# Designing a minibinder against a HigA family antidote protein

The surface this binder covers is mostly helical: a patch of leucines and alanine, accompanied by acidic side chains, a tyrosine and a short polar loop. It belongs to a HigA family addiction module antidote protein from Lactobacillales. All the structures and binding effects described here come from computation rather than experiment.

Target sequence: MLHRENKIKEYHTSSAADLLKEVMDYYDITQKDLAARIGVSQKNISDILNRKRFLTEVLALRIEKIMGISSKLLLALDSNYKLNLAKANINN

Starting minibinder, 63 residues: MEESESEKRERFRRLLMRLLALFTRILREIESSDDDDDPDDGGNIKEMIKEAIDYIKKILREL

Co-folded model of the target and the binder:
Amino acid sequence: MLHRENKIKEYHTSSAADLLKEVMDYYDITQKDLAARIGVSQKNISDILNRKRFLTEVLALRIEKIMGISSKLLLALDSNYKLNLAKANINN
Amino acid sequence: MEESESEKRERFRRLLMRLLALFTRILREIESSDDDDDPDDGGNIKEMIKEAIDYIKKILREL
Repeated sequence: MLHRENKIKEYHTSSAADLLKEVMDYYDITQKDLAARIGVSQKNISDILNRKRFLTEVLALRIEKIMGISSKLLLALDSNYKLNLAKANINN
Repeated sequence: MEESESEKRERFRRLLMRLLALFTRILREIESSDDDDDPDDGGNIKEMIKEAIDYIKKILREL
């Protein structure tokens, strides 16, 4: 079988951003609204959604309170994404 | 147009279906890229995803 580990460059690896986008769309919450509710800049939210930054524990807990998404799941998704990036970089 | 309760239920169903598809894809990517001799290596996320999938399926049956 032909598992080729091509270099993973964030192309299709999922992170908390993917889950957050779906739930924000469901509640009709904009990035601006979310930023205001959790007390961070809109740029911070944009960076999280574009995988330039990742959730902290505090932010994941705040998102859970607002949107009902498990903070443990959010953190686990980001951790998995970061691990996959690290694996790609090490196996360069 | 104001949403009926049936339309609100269908919108929620669509969200759950999208999340189910997302989690199913993530699970398959994890399982296809890893062997099974290290179930604890990232195993907490695999278990969390499986539990989330089962939970979503249960909710979908009740909708």

The binder's first helix runs from target Y26, past the acidic E22 and D18, to the target loop at H12 and S14. Its second helix meets target K72, L73, A76, L77 and N80. Each trial mutates the parent sequence, meaning the best design so far, and is compared with it. Below, residues belong to the binder unless marked as the target's.

1. In the first helix, L22 rests against target D18 and R25 against target H12. What does L22Y/R25K do? Prediction: Binding is weaker. The variant cannot be placed reliably on the target, so its contacts are unknown. Tyrosine may be too bulky, or lysine a poor substitute for arginine, but the effects cannot be separated.

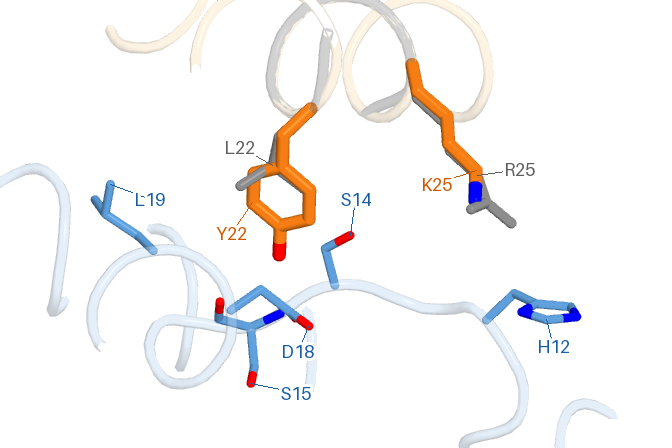
L22Y/R25K overlaid on the parent pose near target H12, D18 and L19, with old side chains gray, new ones orange and target residues blue. Only one of the repeated predictions is pictured each time, with dashes for its possible hydrogen bonds; only those that persist from model to model count as bonds in the text.

2. What if R25H alone changes the arginine beside target H12? Prediction: The mutation is expected to diminish binding. No dependable binding geometry emerges. Histidine is shorter and usually uncharged, so it may not reproduce the way arginine lies against the target loop.

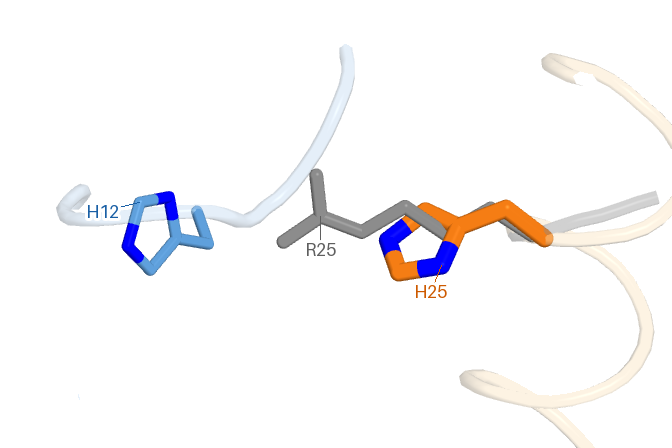
R25H overlaid on the parent pose beside target H12.

3. Binder L19 touches target L19 and E22, while R25 meets target H12. How does L19N/R25Y fare? Prediction: The pair is predicted to be deleterious. The binder's placement becomes uncertain. Polar asparagine plausibly spoils a contact between two leucines, although the tyrosine could also be responsible.

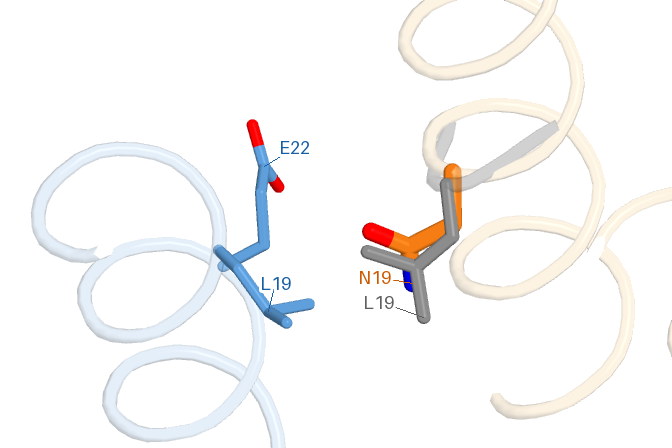
L19N superimposed on the parent pose, with target L19 and E22.

4. L22V shortens the side chain lying against target D18. How does binding respond? Prediction: Computed binding is weaker, with no well-defined complex to inspect. Valine is still hydrophobic, but it reaches less far and suits helices less well than leucine, and either could matter.

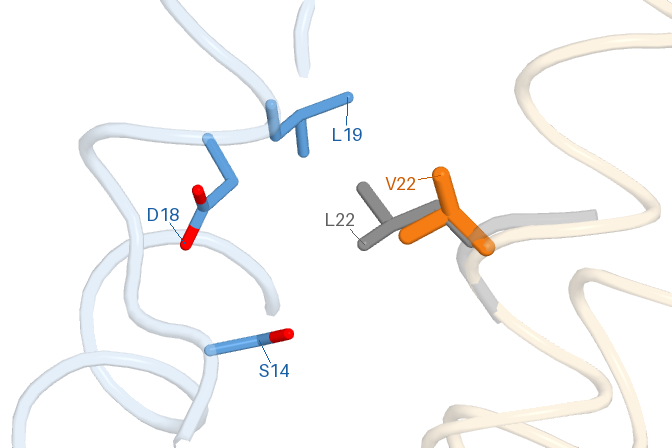
L22V overlaid on the parent pose near target S14, D18 and L19.

5. L15 contacts both target E22 and Y26. What follows from trimming it with L15A? Prediction: This is predicted to diminish binding. The binder adopts a different pose, in which alanine touches target E22 but not Y26. A lone methyl group is probably too small to span both.

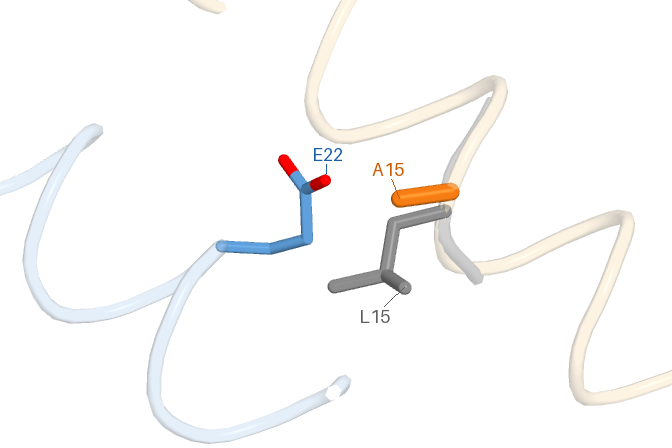
L15A near target E22, with the old binder superimposed on the new pose.

6. L15V/F23Y changes the leucine on target E22 and Y26, along with the phenylalanine on target L19 and L73. What is the effect? Prediction: Modelled binding is weaker, and the variant's position is unresolved. Valine may fall short of its partners, or tyrosine may push a polar hydroxyl between the target's leucines.

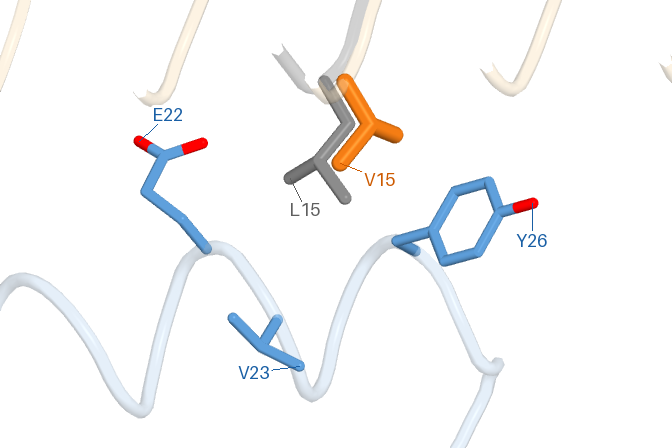
L15V with target E22, V23 and Y26.

7. R18 forms salt bridges with target E22 and D25, and R25 leans on target H12. What happens with R18M/R25F? Prediction: The combination is predicted to be strongly deleterious. No trustworthy pose is found. Removing positive charges opposite an acidic stretch is a likely cost, though neither mutation is isolated here.

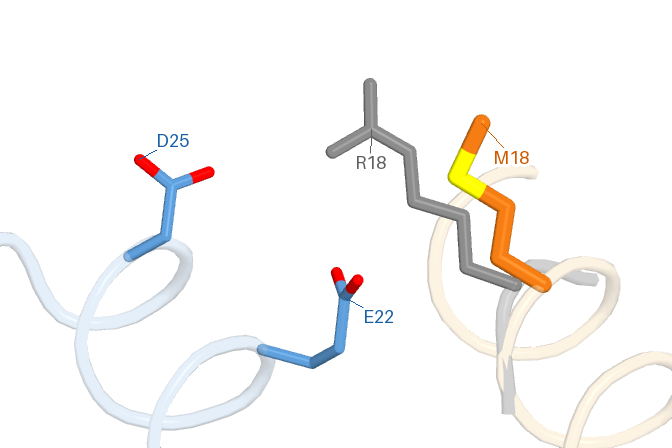
R18M overlaid on the parent pose, with target E22 and D25.

8. S32, in the first helix, makes no lasting contact with the target. Does S32D matter? Prediction: Binding is expected to be weaker. The variant has no reliable placement, and the contacts do not explain the loss.

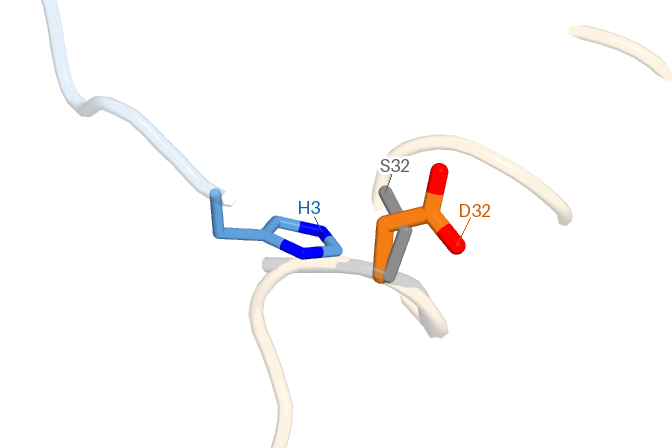
S32D superimposed on the parent pose near target H3.

9. L19E puts a carboxylate where leucine meets target L19 and E22. How is it received? Prediction: It is predicted to be deleterious. The bound arrangement is uncertain, but a negative charge seems poorly suited to a spot between a leucine and another glutamate. The asparagine variant in trial 3 also fits a preference for a nonpolar residue.

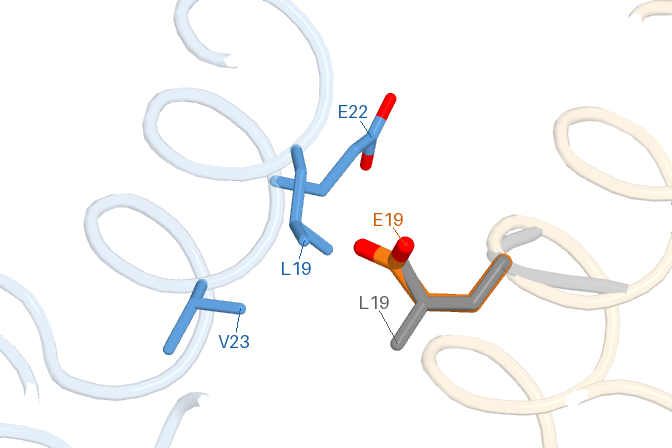
L19E overlaid on the parent pose among target L19, E22 and V23.

10. E29 grazes target H12, while M48 in the second helix lies across target K72, L73 and A76. What does E29K/M48R bring? Prediction: Computed binding is much weaker, without a credible pose. Arginine might be repelled by target K72 and fit the nonpolar patch badly, but the charge reversal at position 29 may contribute too.

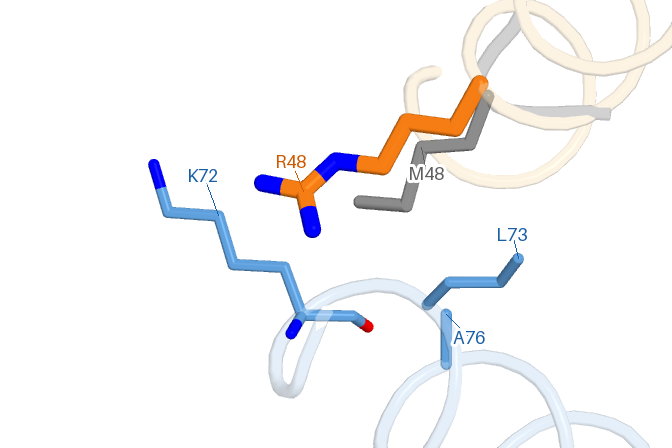
M48R overlaid on the parent pose beside target K72, L73 and A76.

11. In the second helix, I45 sits against target A76, L77 and N80, whereas K50 has no regular target partner. What comes of I45L/K50E? Prediction: The pair is predicted to boost binding greatly, and it becomes the parent sequence. L45 touches the same target residues and E50 stays out of steady contact, so the contacts offer no clear explanation. Leucine may fit the patch or the helix better, or glutamate may improve the charge balance. Neither mutation can take the credit alone.

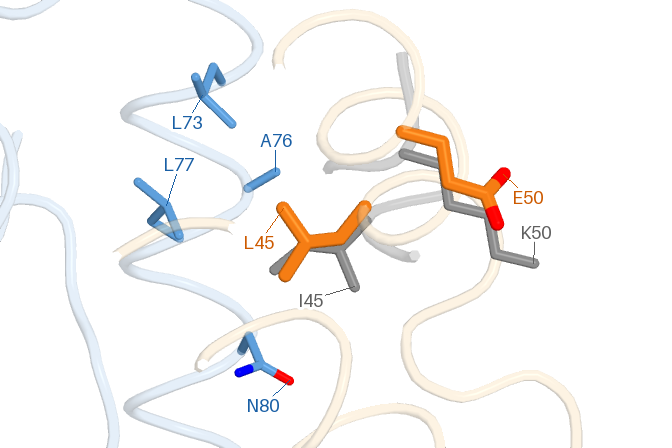
I45L/K50E with target L73, A76, L77 and N80.

12. In the new parent sequence, L15 rests on target Y26. What if L15Y supplies an aromatic ring? Prediction: The change is expected to diminish binding. The binder sits differently, with Y15 against target L19 and E22 and hydrogen bonded to target S14 and the target L19 backbone. Those bonds apparently do not repay leaving target Y26, a contact that alanine also lost.

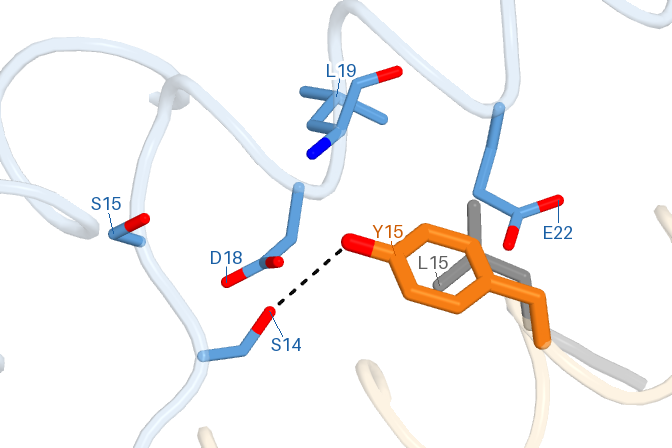
L15Y near target S14, L19 and E22, with the old binder superimposed on the new pose.

13. L22 now touches both target D18 and L19. How does L22V behave in this background? Prediction: Modelled binding is again weaker. Valine only brushes target E22. Elsewhere, R18 gains a salt bridge with target D25, while M48 loses contact with target A76. Together with trial 4, this suggests that leucine's reach matters.

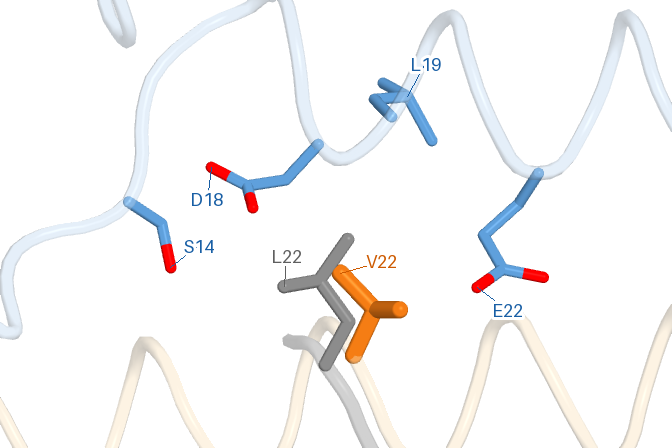
L22V with target S14, D18, L19 and E22.

14. F23 nestles against target L19 and L73. What does the larger ring of F23W do? Prediction: It is predicted to diminish binding sharply. Tryptophan keeps both partners and also reaches target L77, so lost contacts at this position are not the explanation. Perhaps the site suits a compact, wholly nonpolar ring, which would also fit the tyrosine variant in trial 6.

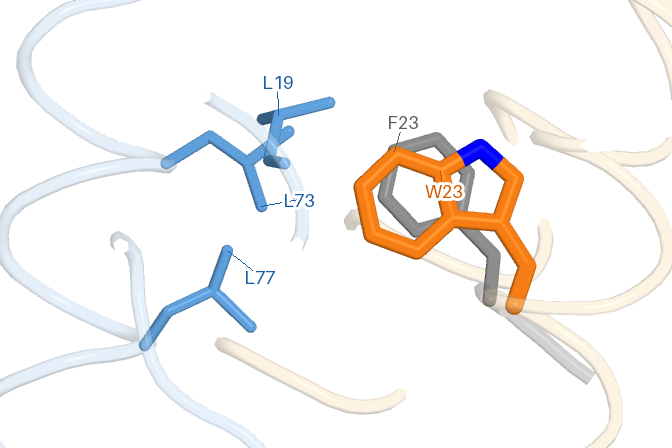
F23W among target L19, L73 and L77.

15. R25 now makes only glancing contact with target S14 and D18. What is the result of R25N? Prediction: Computed binding is far weaker. The pose changes, and asparagine finds no consistent partner. Such light contacts hardly account for the size of the loss. Arginine may help through its combination of reach, helix preference and positive charge near target D18.

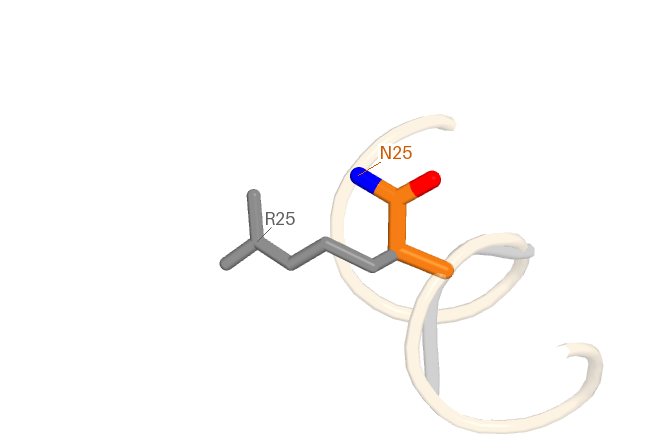
R25N, with the old binder superimposed on the new pose.

16. R18 and L19 both lie against target E22, with R18 also forming a salt bridge to it. How does R18G/L19G turn out? Prediction: The double mutation is predicted to be highly deleterious, and the binder cannot be positioned with confidence. Adjacent glycines remove both side chains and probably loosen the helix as well.

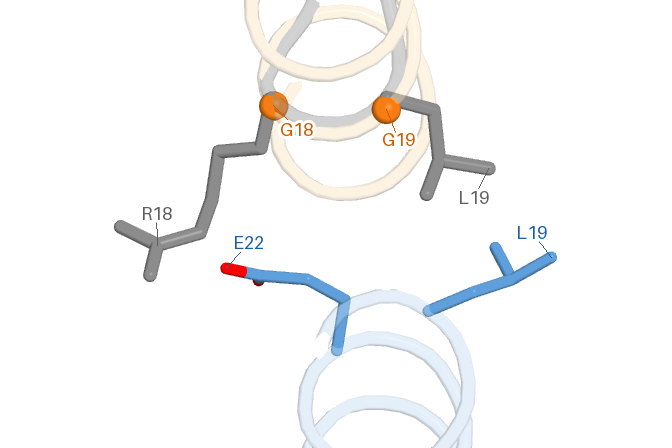
R18G/L19G overlaid on the parent pose near target L19 and E22.

17. S33, in the first helix, has no stable contact with the target. What happens when S33Q lengthens it? Prediction: Modelled binding is stronger, and the mutation joins I45L/K50E in the parent sequence. Glutamine lies against target N84 and hydrogen bonds to it. The longer side chain seems to cross a gap that serine cannot, bringing its amide to a polar partner.

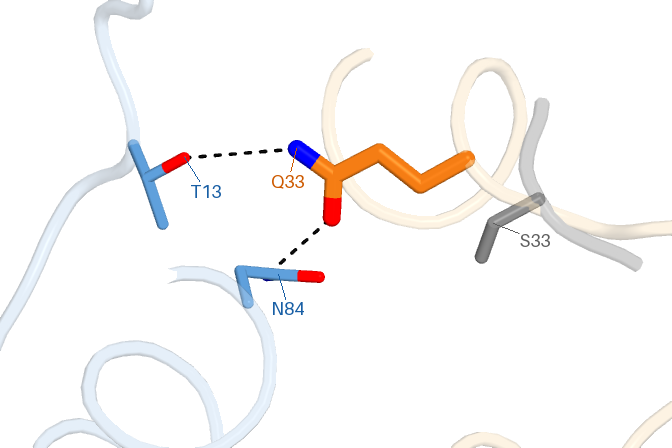
S33Q with target T13 and N84.

18. F12 presses on target Y26, while N44 in the second helix lacks a steady partner. What does F12R/N44E change? Prediction: The pair is expected to be deleterious. E44 forms a salt bridge with target K72 and D41 gains one with target K87, but R12 merely skims target Y26. The lost aromatic packing may outweigh the new ion pairs, which often contribute little when exposed to water.

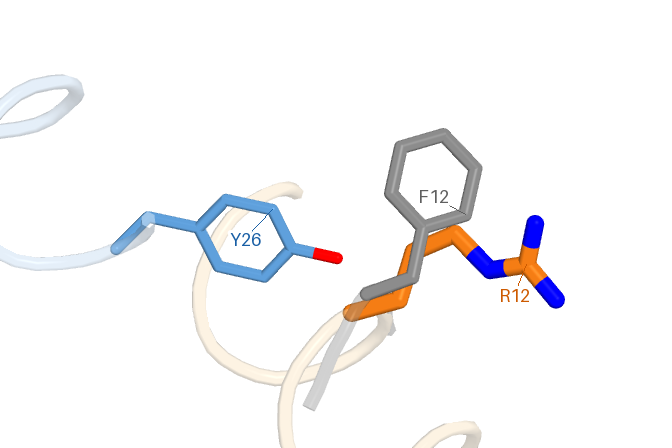
F12R beside target Y26.

19. Y55, in the second helix, makes no persistent target contact. Does Y55K alter binding? Prediction: The mutation is predicted to be roughly neutral, and it is not carried forward. Lysine likewise has no steady partner, which probably explains why so little changes.

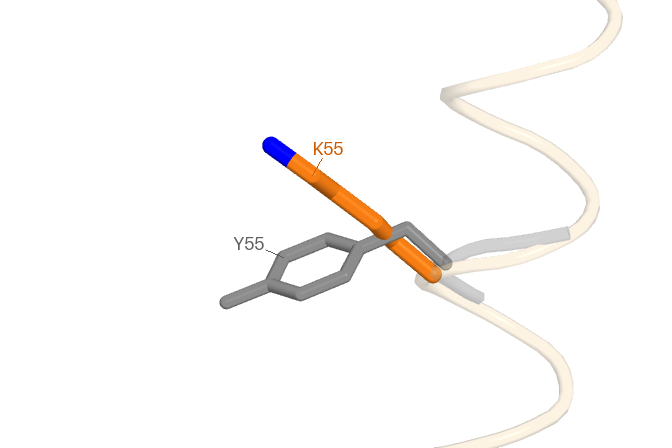
Y55K in close-up.

The best design overall is the one from trial 17, carrying S33Q/I45L/K50E. Its predicted binding is far stronger than that of the starting design, and its interface is modelled with confidence.

Final sequence: MEESESEKRERFRRLLMRLLALFTRILREIESQDDDDDPDDGGNLKEMIEEAIDYIKKILREL

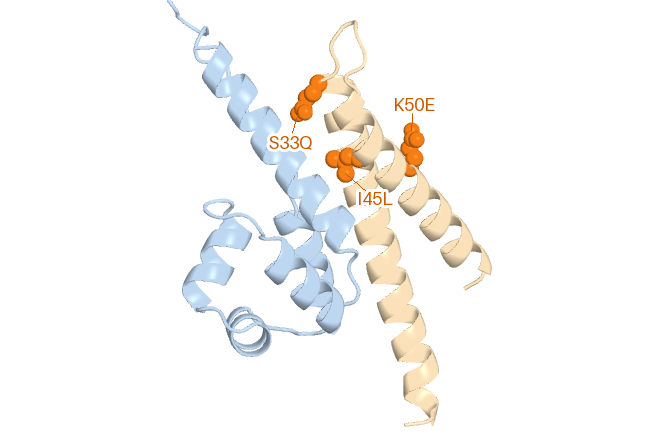
The final complex, with the target pale blue, the binder pale orange and the S33Q/I45L/K50E side chains as orange spheres.

What does this target want from a binder? The predictions favor nonpolar side chains of closely matched size. On the first helix, F12 and L15 cover target Y26, L19 lies against target E22, L22 meets target D18 and L19, and F23 sits on target L19 and L73. On the second, L45 covers target A76, L77 and N80, and M48 meets target K72 and L73. The support for L45 applies only in combination with E50.

Around this core, they favor long polar side chains: R18 to pair with target E22, Q33 to reach target N84, and arginine at position 25 despite its sparse contacts. The final model also has R11 hydrogen bonding to the target Y26 backbone, E29 hydrogen bonding to target S14, and I26 touching target S14 and L77, though no trial tests these individually.

The predictions argue against shortening the core leucines, enlarging L15 or F23, placing charged or polar groups at the nonpolar positions, and putting glycines in the contact helix. They also caution against judging a mutation by its new contacts alone: against this target, added hydrogen bonds and salt bridges do not appear to make up for lost packing.